Designing a minibinder against a protein-tyrosine-phosphatase

Target protein-tyrosine-phosphatase: MIKVLFVCLGNICRSPMAEAVFQNMIDTAGLSDQISIDSAGTGSWHIGEPAHRGTRAVLKKHNIDYTGSARQITRDDLNSFDYILAMDQSSLSNIRRLVNGTQAEIALFLHYAHKDGIVNTETVPDPYYDGRFDDVYDLVNKGCQALLKQIRATHHL

Starting binder: MSEALKAVRQDFELFGDDRRRRRARFQREVKNGELSPEEAEARRELMKEHFDDIERLLTKKFKRAAGGKNNEALLFSFISILYR

Predicted structure:
Amino acid sequence: MIKVLFVCLGNICRSPMAEAVFQNMIDTAGLSDQISIDSAGTGSWHIGEPAHRGTRAVLKKHNIDYTGSARQITRDDLNSFDYILAMDQSSLSNIRRLVNGTQAEIALFLHYAHKDGIVNTETVPDPYYDGRFDDVYDLVNKGCQALLKQIRATHHL
Amino acid sequence: MSEALKAVRQDFELFGDDRRRRRARFQREVKNGELSPEEAEARRELMKEHFDDIERLLTKKFKRAAGGKNNEALLFSFISILYR
């Protein structure tokens, strides 16, 4: 089982969107028995909250369900996930401060899409205050496409 | 300091860093003329409400982690992290 964790600050906007989009993509590809997906936040102040209404709205617009609740990343996550993907540089730095020896691939979420030339940025902007959830969805969708391609190639799927 | 209070202090540090980054981005957007005066005022009010709500939540977490003991000096030191 290949385990993938998406991480942002609050786990209500960007990382739930990535989790939902990637899960839908994995289900469509018939890989649900081989890839497990979750999301978490570096901060604790949204724990227990549903995804932001803007994230839920854009997912519904694309016929993607999401019913998860915000949680905080733990040290156990660093030892149990194969891919730990930060939505921005701040989250990446915070994850790396928790690391004490791991085999996980820890990287920016958009690293693979940027490397493949599909996007021109390595970070997903936070839509919380500007409401640009559709723009974030486009980046997240492209990021997930490149991530799946990378995982299939690396793990011979 | 207890492990619970250390975890709460870390939350204050994470939020303080996020608060500073969001304020700096907002200040650049205003300076660069990227927001109308009305958009800037609405954004400022939304940010203030959001930051005040999180500070309130973290203060509640502090009080739980302190085990009901009132330590105003320690709480003020945690709050001061947000305004550095």

All structures and binding effects described here are computed predictions, not experimental measurements.

Problem. Binder His50, in helix 2, rests against target Tyr128 and Tyr129 and hydrogen-bonds to the latter. What does p.His50Ile do?

Solution. It gives a large predicted gain and becomes the baseline. Ile50 touches both tyrosines without the hydrogen bond, suggesting that their rings suit a hydrophobic partner. Elsewhere, binder Asp11 and Leu57 now meet target Trp45, while binder Arg25 loses its salt bridge to target Asp130.

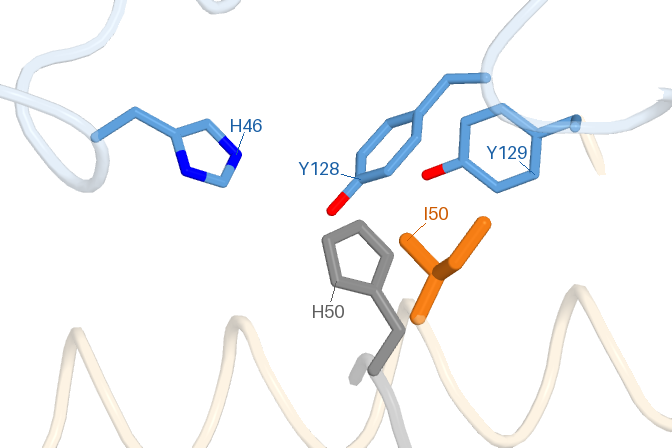
The p.His50Ile site, with the old side chain gray, the new one orange and target His46, Tyr128 and Tyr129 blue. These views use one predicted model apiece and draw its polar contacts as dashes; the text goes by what most predictions agree on, which may be fewer bonds.

Problem. Binder Lys61, in helix 2, hydrogen-bonds to Ser44 in a target loop. How does p.Lys61Gln fare?

Solution. The calculation strongly disfavors it and finds no reliable binding position. Glutamine can also form hydrogen bonds, so the contacts do not explain the loss on this baseline.

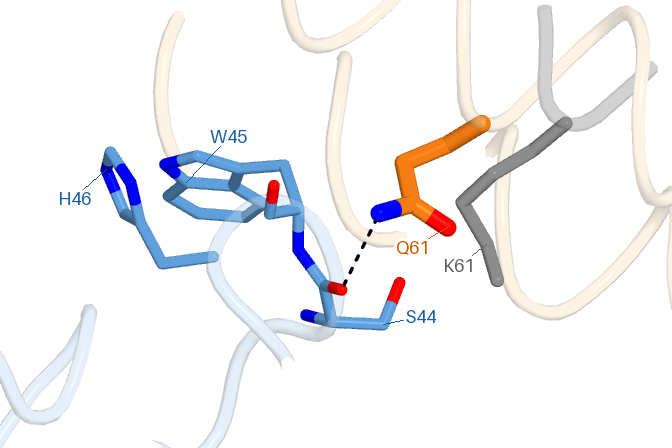
Mutation p.Lys61Gln with target Ser44, Trp45 and His46.

Problem. Binder Leu46 and Ile50 both touch target Tyr129, and Ile50 also meets target Tyr128. What follows from p.Leu46Met/p.Ile50Phe?

Solution. A large predicted loss follows, and the binder's placement becomes uncertain. The new shapes may fit the tyrosines poorly, but either mutation could be responsible.

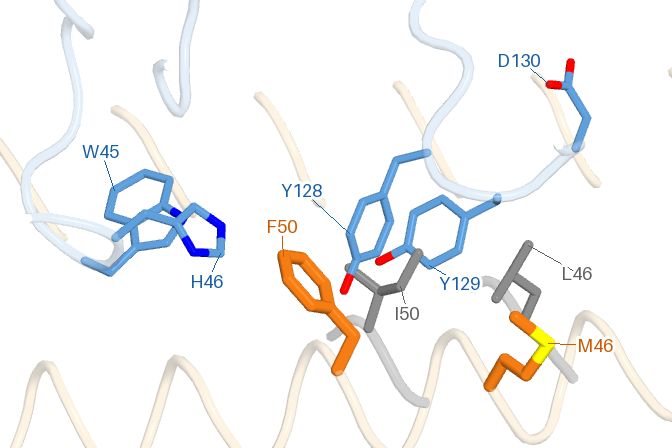
Mutations p.Leu46Met/p.Ile50Phe with target Trp45, Tyr128, Tyr129 and Asp130.

Problem. Binder Arg22, in helix 1, forms a salt bridge with target Asp126, touches target Tyr129 and lies near the positive target Arg14. How does p.Arg22Met compare?

Solution. This mutant is heavily disfavored, with no dependable complex modelled. Losing the salt bridge probably outweighs any relief from charge repulsion.

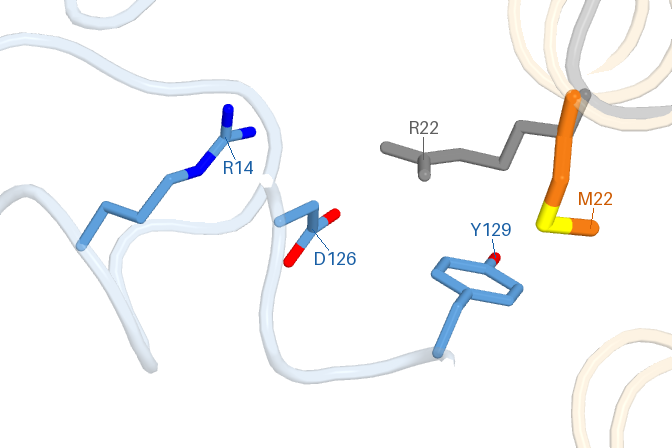
Mutation p.Arg22Met overlaid on the baseline pose, with target Arg14, Asp126 and Tyr129.

Problem. What if p.Arg22Gly removes that same side chain from beside target Asp126 and Tyr129?

Solution. The predicted loss is large, and the contacts cannot be assigned. Glycine offers neither charge nor bulk, and it may also loosen the helix.

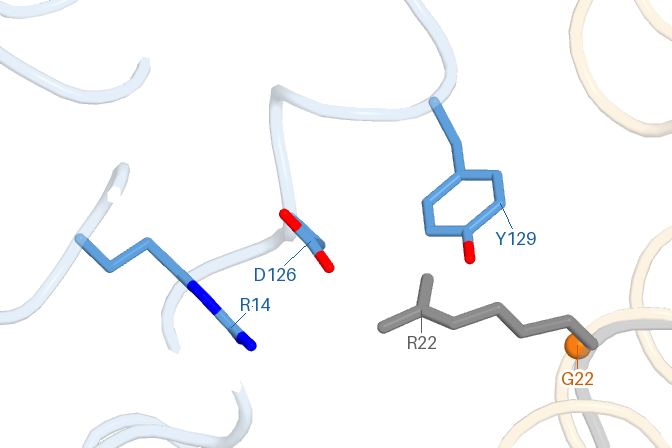
Mutation p.Arg22Gly overlaid on the baseline pose, with target Arg14, Asp126 and Tyr129.

Problem. Binder Asp18, in helix 1, lies against target Leu9. What is the effect of p.Asp18Gly?

Solution. It is strongly disfavored, leaving the binding arrangement unresolved. The missing contact, a more flexible helix or both could account for this.

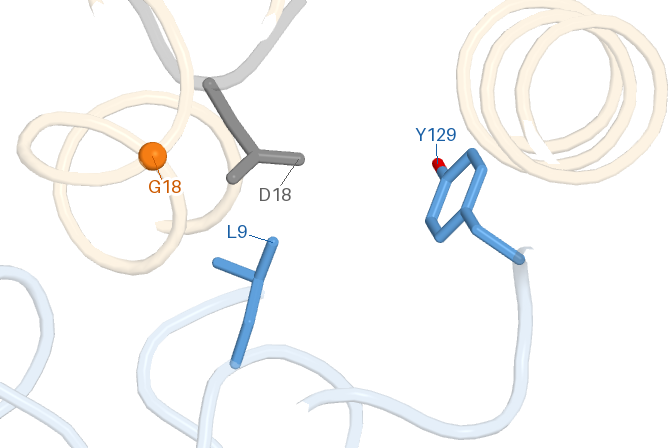
Mutation p.Asp18Gly on the baseline pose, with target Leu9 and Tyr129.

Problem. Binder Ile50 sits against target Tyr128 and Tyr129. How does the similarly branched residue in p.Ile50Thr perform?

Solution. It brings a large predicted loss. Thr50 still touches both rings, and binder Asp18 even gains a hydrogen bond to target Tyr129. The smaller, more polar threonine probably buries less hydrophobic surface.

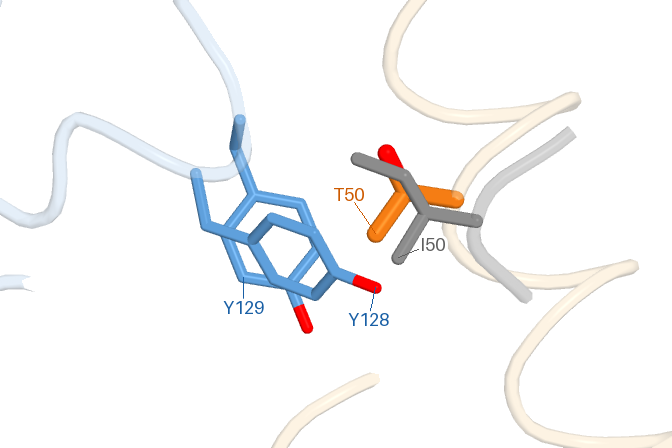
Mutation p.Ile50Thr with target Tyr128 and Tyr129.

Problem. Binder Phe15, in helix 1, contacts target Trp45, while binder Leu46 contacts target Tyr129. What happens with p.Phe15Val/p.Leu46Asn?

Solution. The calculation disfavors the pair by a wide margin and cannot place the binder reliably. Each mutation plausibly reduces hydrophobic cover on an aromatic ring, though their effects are not separated.

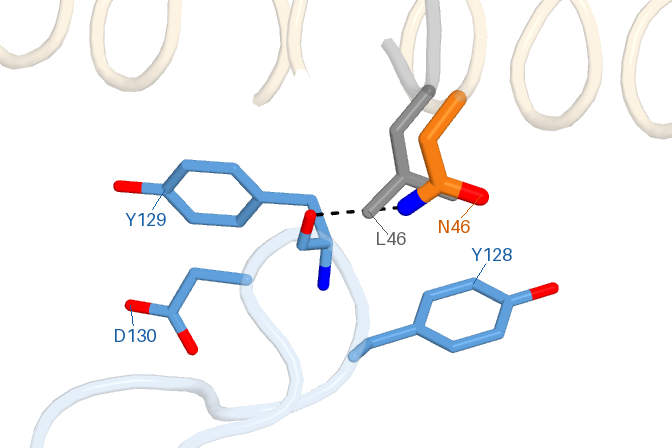
Mutation p.Leu46Asn with target Tyr128, Tyr129 and Asp130.

Problem. Binder Arg21, in helix 1, only grazes target Ser90. Does p.Arg21Gln matter?

Solution. Yes, it causes a large predicted loss, with no settled pose. So faint a contact does not explain the result.

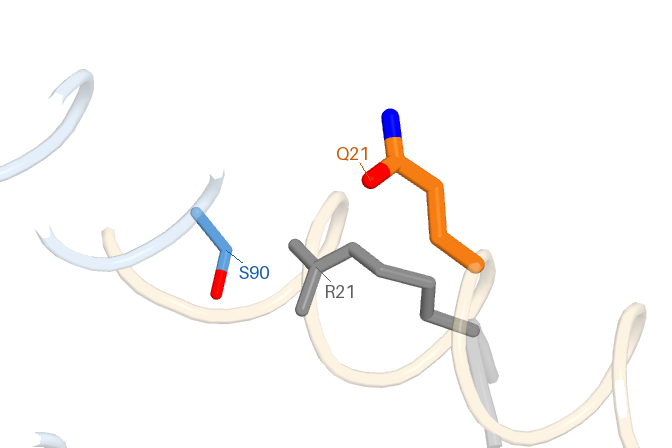
Mutation p.Arg21Gln on the baseline pose, with target Ser90.

Problem. Binder Asp11, in helix 1, hydrogen-bonds to target Ser44 and touches target Trp45. Where does p.Asp11Val stand?

Solution. It is strongly disfavored, and its interface is uncertain. Valine's side chain cannot hydrogen-bond to the serine, which is a likely cause.

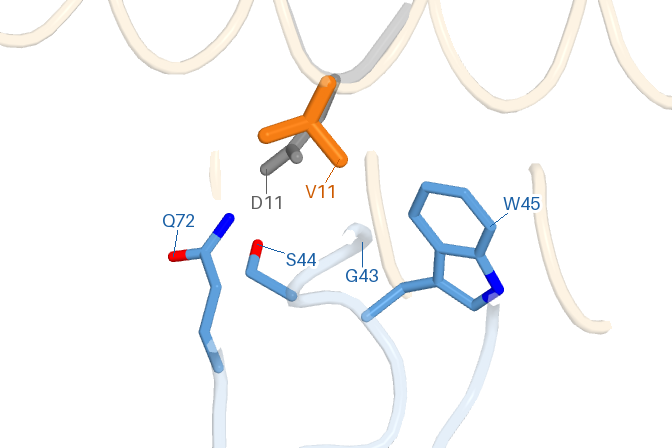
Mutation p.Asp11Val on the baseline pose, with target Gly43, Ser44 and Trp45.

Problem. What does p.Asp11Ile do at that same site beside target Ser44 and Trp45?

Solution. Another large predicted loss results, again without a trustworthy complex. Extra hydrophobic surface apparently cannot replace a polar group here.

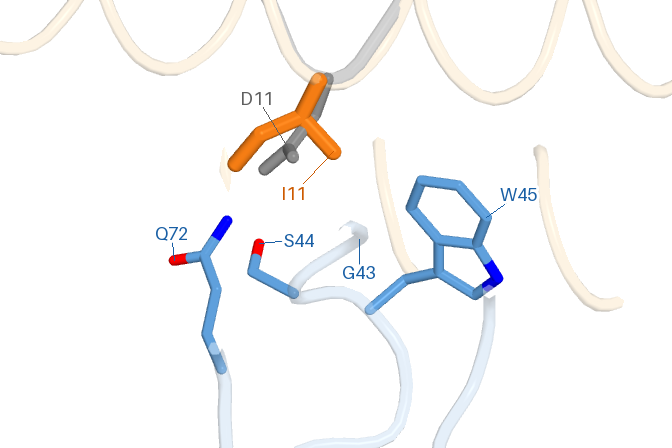
Mutation p.Asp11Ile on the baseline pose, with target Gly43, Ser44 and Trp45.

Problem. Binder Leu14, in helix 1, nestles among target Leu9, Thr42 and Trp45. How is p.Leu14His received?

Solution. The calculation heavily disfavors it and leaves its placement in doubt. A flat, polar ring probably suits this largely hydrophobic patch less well than leucine.

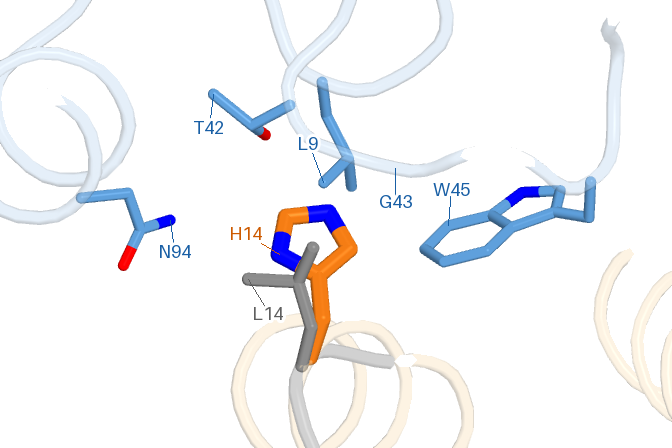
Mutation p.Leu14His on the baseline pose, with target Leu9, Thr42 and Trp45.

Problem. Binder Arg22 pairs with target Asp126, and binder Ile50 covers target Tyr128 and Tyr129. What comes of p.Arg22His/p.Ile50Trp?

Solution. The mutant shows a predicted loss. His22 touches target Tyr129 but lacks the salt bridge, while Trp50 meets both tyrosines and target Pro127. Binder Asp18 also sits near the like-charged target Asp126. Poorer electrostatics may contribute, but neither mutation is tested alone.

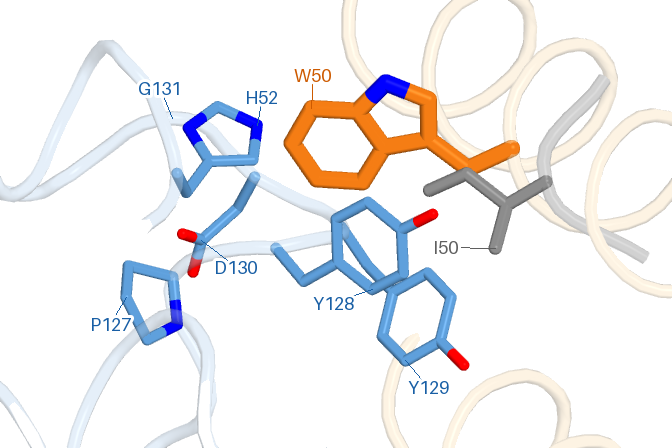
Mutation p.Ile50Trp with target Pro127, Tyr128 and Tyr129.

Problem. Binder Leu57, in helix 2, leans on target Trp45. What does p.Leu57Pro change?

Solution. The predicted loss is large. Pro57 hardly reaches the tryptophan and, lacking a backbone amide hydrogen, probably distorts the helix.

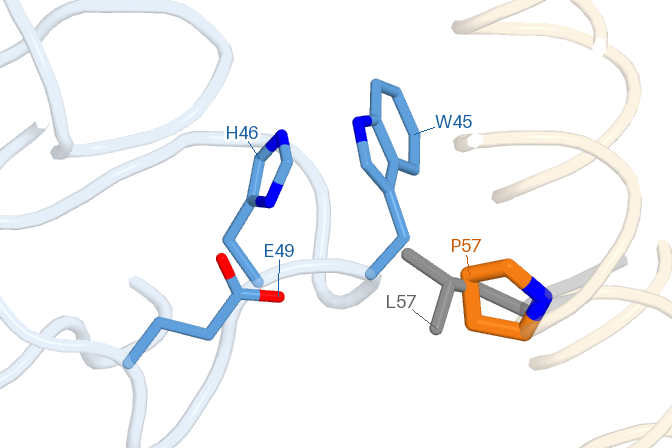
Mutation p.Leu57Pro with target Trp45, His46 and Glu49.

Problem. Binder Ile50 contacts target Tyr128 and Tyr129, and binder Leu58, further along helix 2, contacts target Trp45. How does p.Ile50Glu/p.Leu58Glu fare?

Solution. It is strongly disfavored, and no clear binding mode emerges. Burying a negative charge against aromatic rings is likely costly at either position.

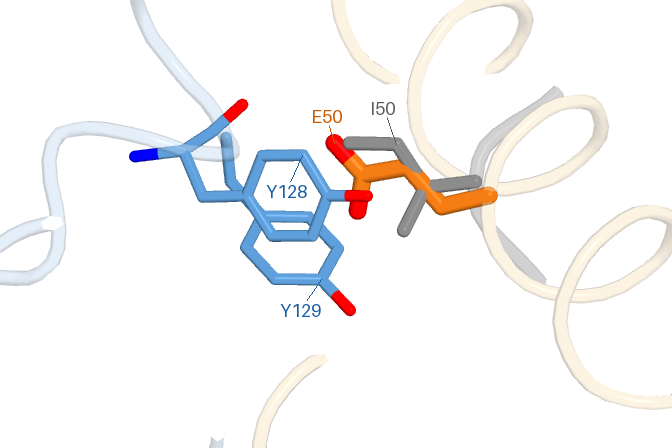
Mutation p.Ile50Glu on the baseline pose, with target Tyr128 and Tyr129.

Problem. Binder Leu57 touches target Trp45. What happens when p.Leu57Lys puts a positive charge there?

Solution. The calculation favors this mutant, which becomes the baseline. Lys57 keeps the tryptophan contact and adds a salt bridge to target Glu49. Its carbon chain seems to stand in for leucine while its charged tip finds a partner.

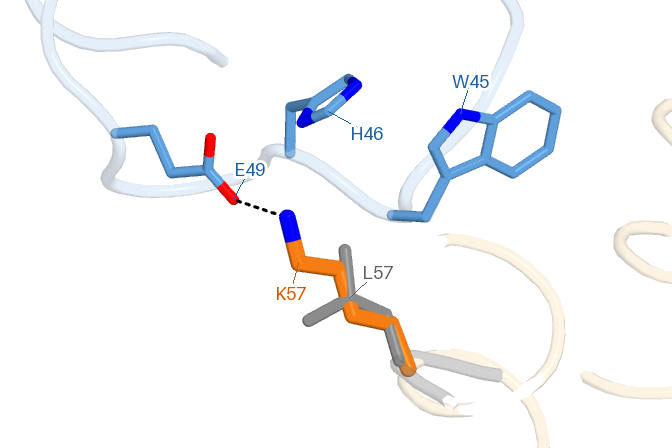
Mutation p.Leu57Lys with target Trp45, His46 and Glu49.

Problem. Binder Asp11 and Lys61 both hydrogen-bond to target Ser44. What is the result of p.Asp11Gln/p.Lys61Gln?

Solution. It is a predicted gain, and both mutations join the baseline. Each glutamine hydrogen-bonds to the side chain and backbone of target Ser44. Gln11 also bonds to the backbone of target Thr42 and touches target Gly43, so the pair may grip this loop more fully. Alone, p.Lys61Gln is strongly disfavored on the earlier baseline, which suggests that its effect depends on binder position 11, 57 or both.

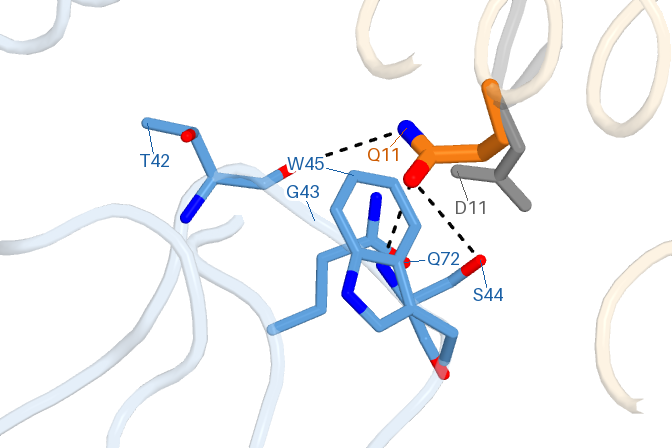
Mutation p.Asp11Gln with target Thr42, Gly43, Ser44 and Trp45.

Problem. Binder Arg21 brushes target Ser90, while binder Glu55, in helix 2, has no consistent target partner. What does p.Arg21Glu/p.Glu55Phe do?

Solution. It produces a large predicted loss and an ill-defined complex. The contacts offer no explanation, although the result agrees with the sensitivity seen for p.Arg21Gln. An exposed Phe55 could also contribute.

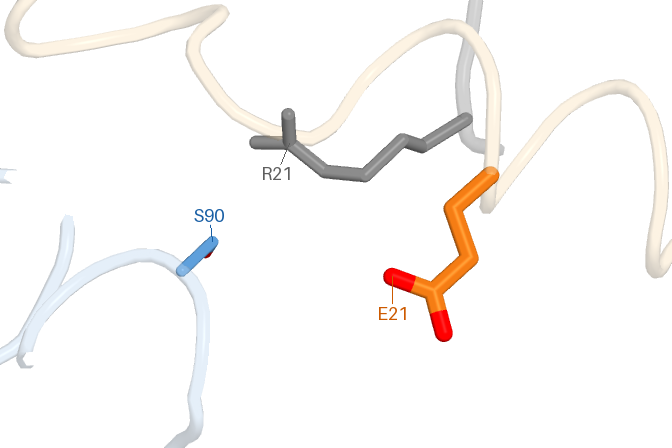
Mutation p.Arg21Glu on the baseline pose, with target Ser90.

The best design carries p.Asp11Gln/p.His50Ile/p.Leu57Lys/p.Lys61Gln. It shows a large predicted gain over the start, and its interface is modelled with confidence.

Final binder: MSEALKAVRQQFELFGDDRRRRRARFQREVKNGELSPEEAEARRELMKEIFDDIERKLTKQFKRAAGGKNNEALLFSFISILYR

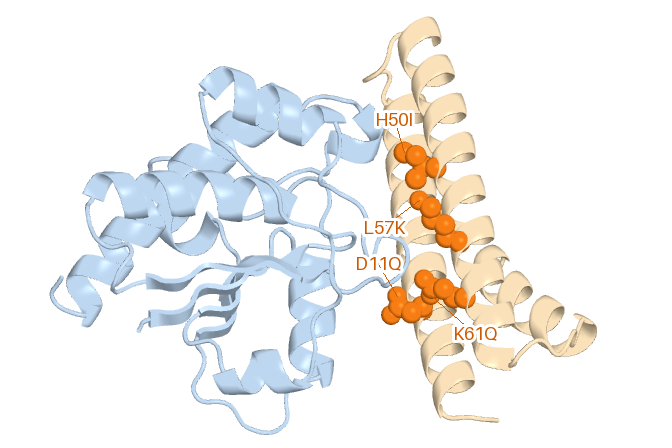
The whole final complex, with the target pale blue, the binder pale orange and side chains that differ from the start as orange spheres.

The predictions favor a binder that covers two aromatic patches on this target. Binder Leu14, Phe15, Ile54 and Leu58 surround target Trp45, while binder Leu46, Met47, Ile50 and Phe51 gather at target Tyr129. At binder position 50, which also meets target Tyr128, the aliphatic isoleucine fares best among the residues tried.

Around these patches, the calculation favors matched polar partners: binder Arg22 for target Asp126, binder Lys57 for target Glu49, and binder Gln11 and Gln61 together for the loop around target Ser44. It also favors keeping binder Asp18 and Arg21, although the contacts leave the arginine's role unexplained.

The predictions argue against glycine or proline at the helical positions tried, valine or isoleucine at binder position 11, and losing the salt bridge from binder position 22. They also generally disfavor replacing hydrophobic contacts with polar side chains. The exception is binder Lys57, which keeps its contact with the ring and reaches an opposite charge.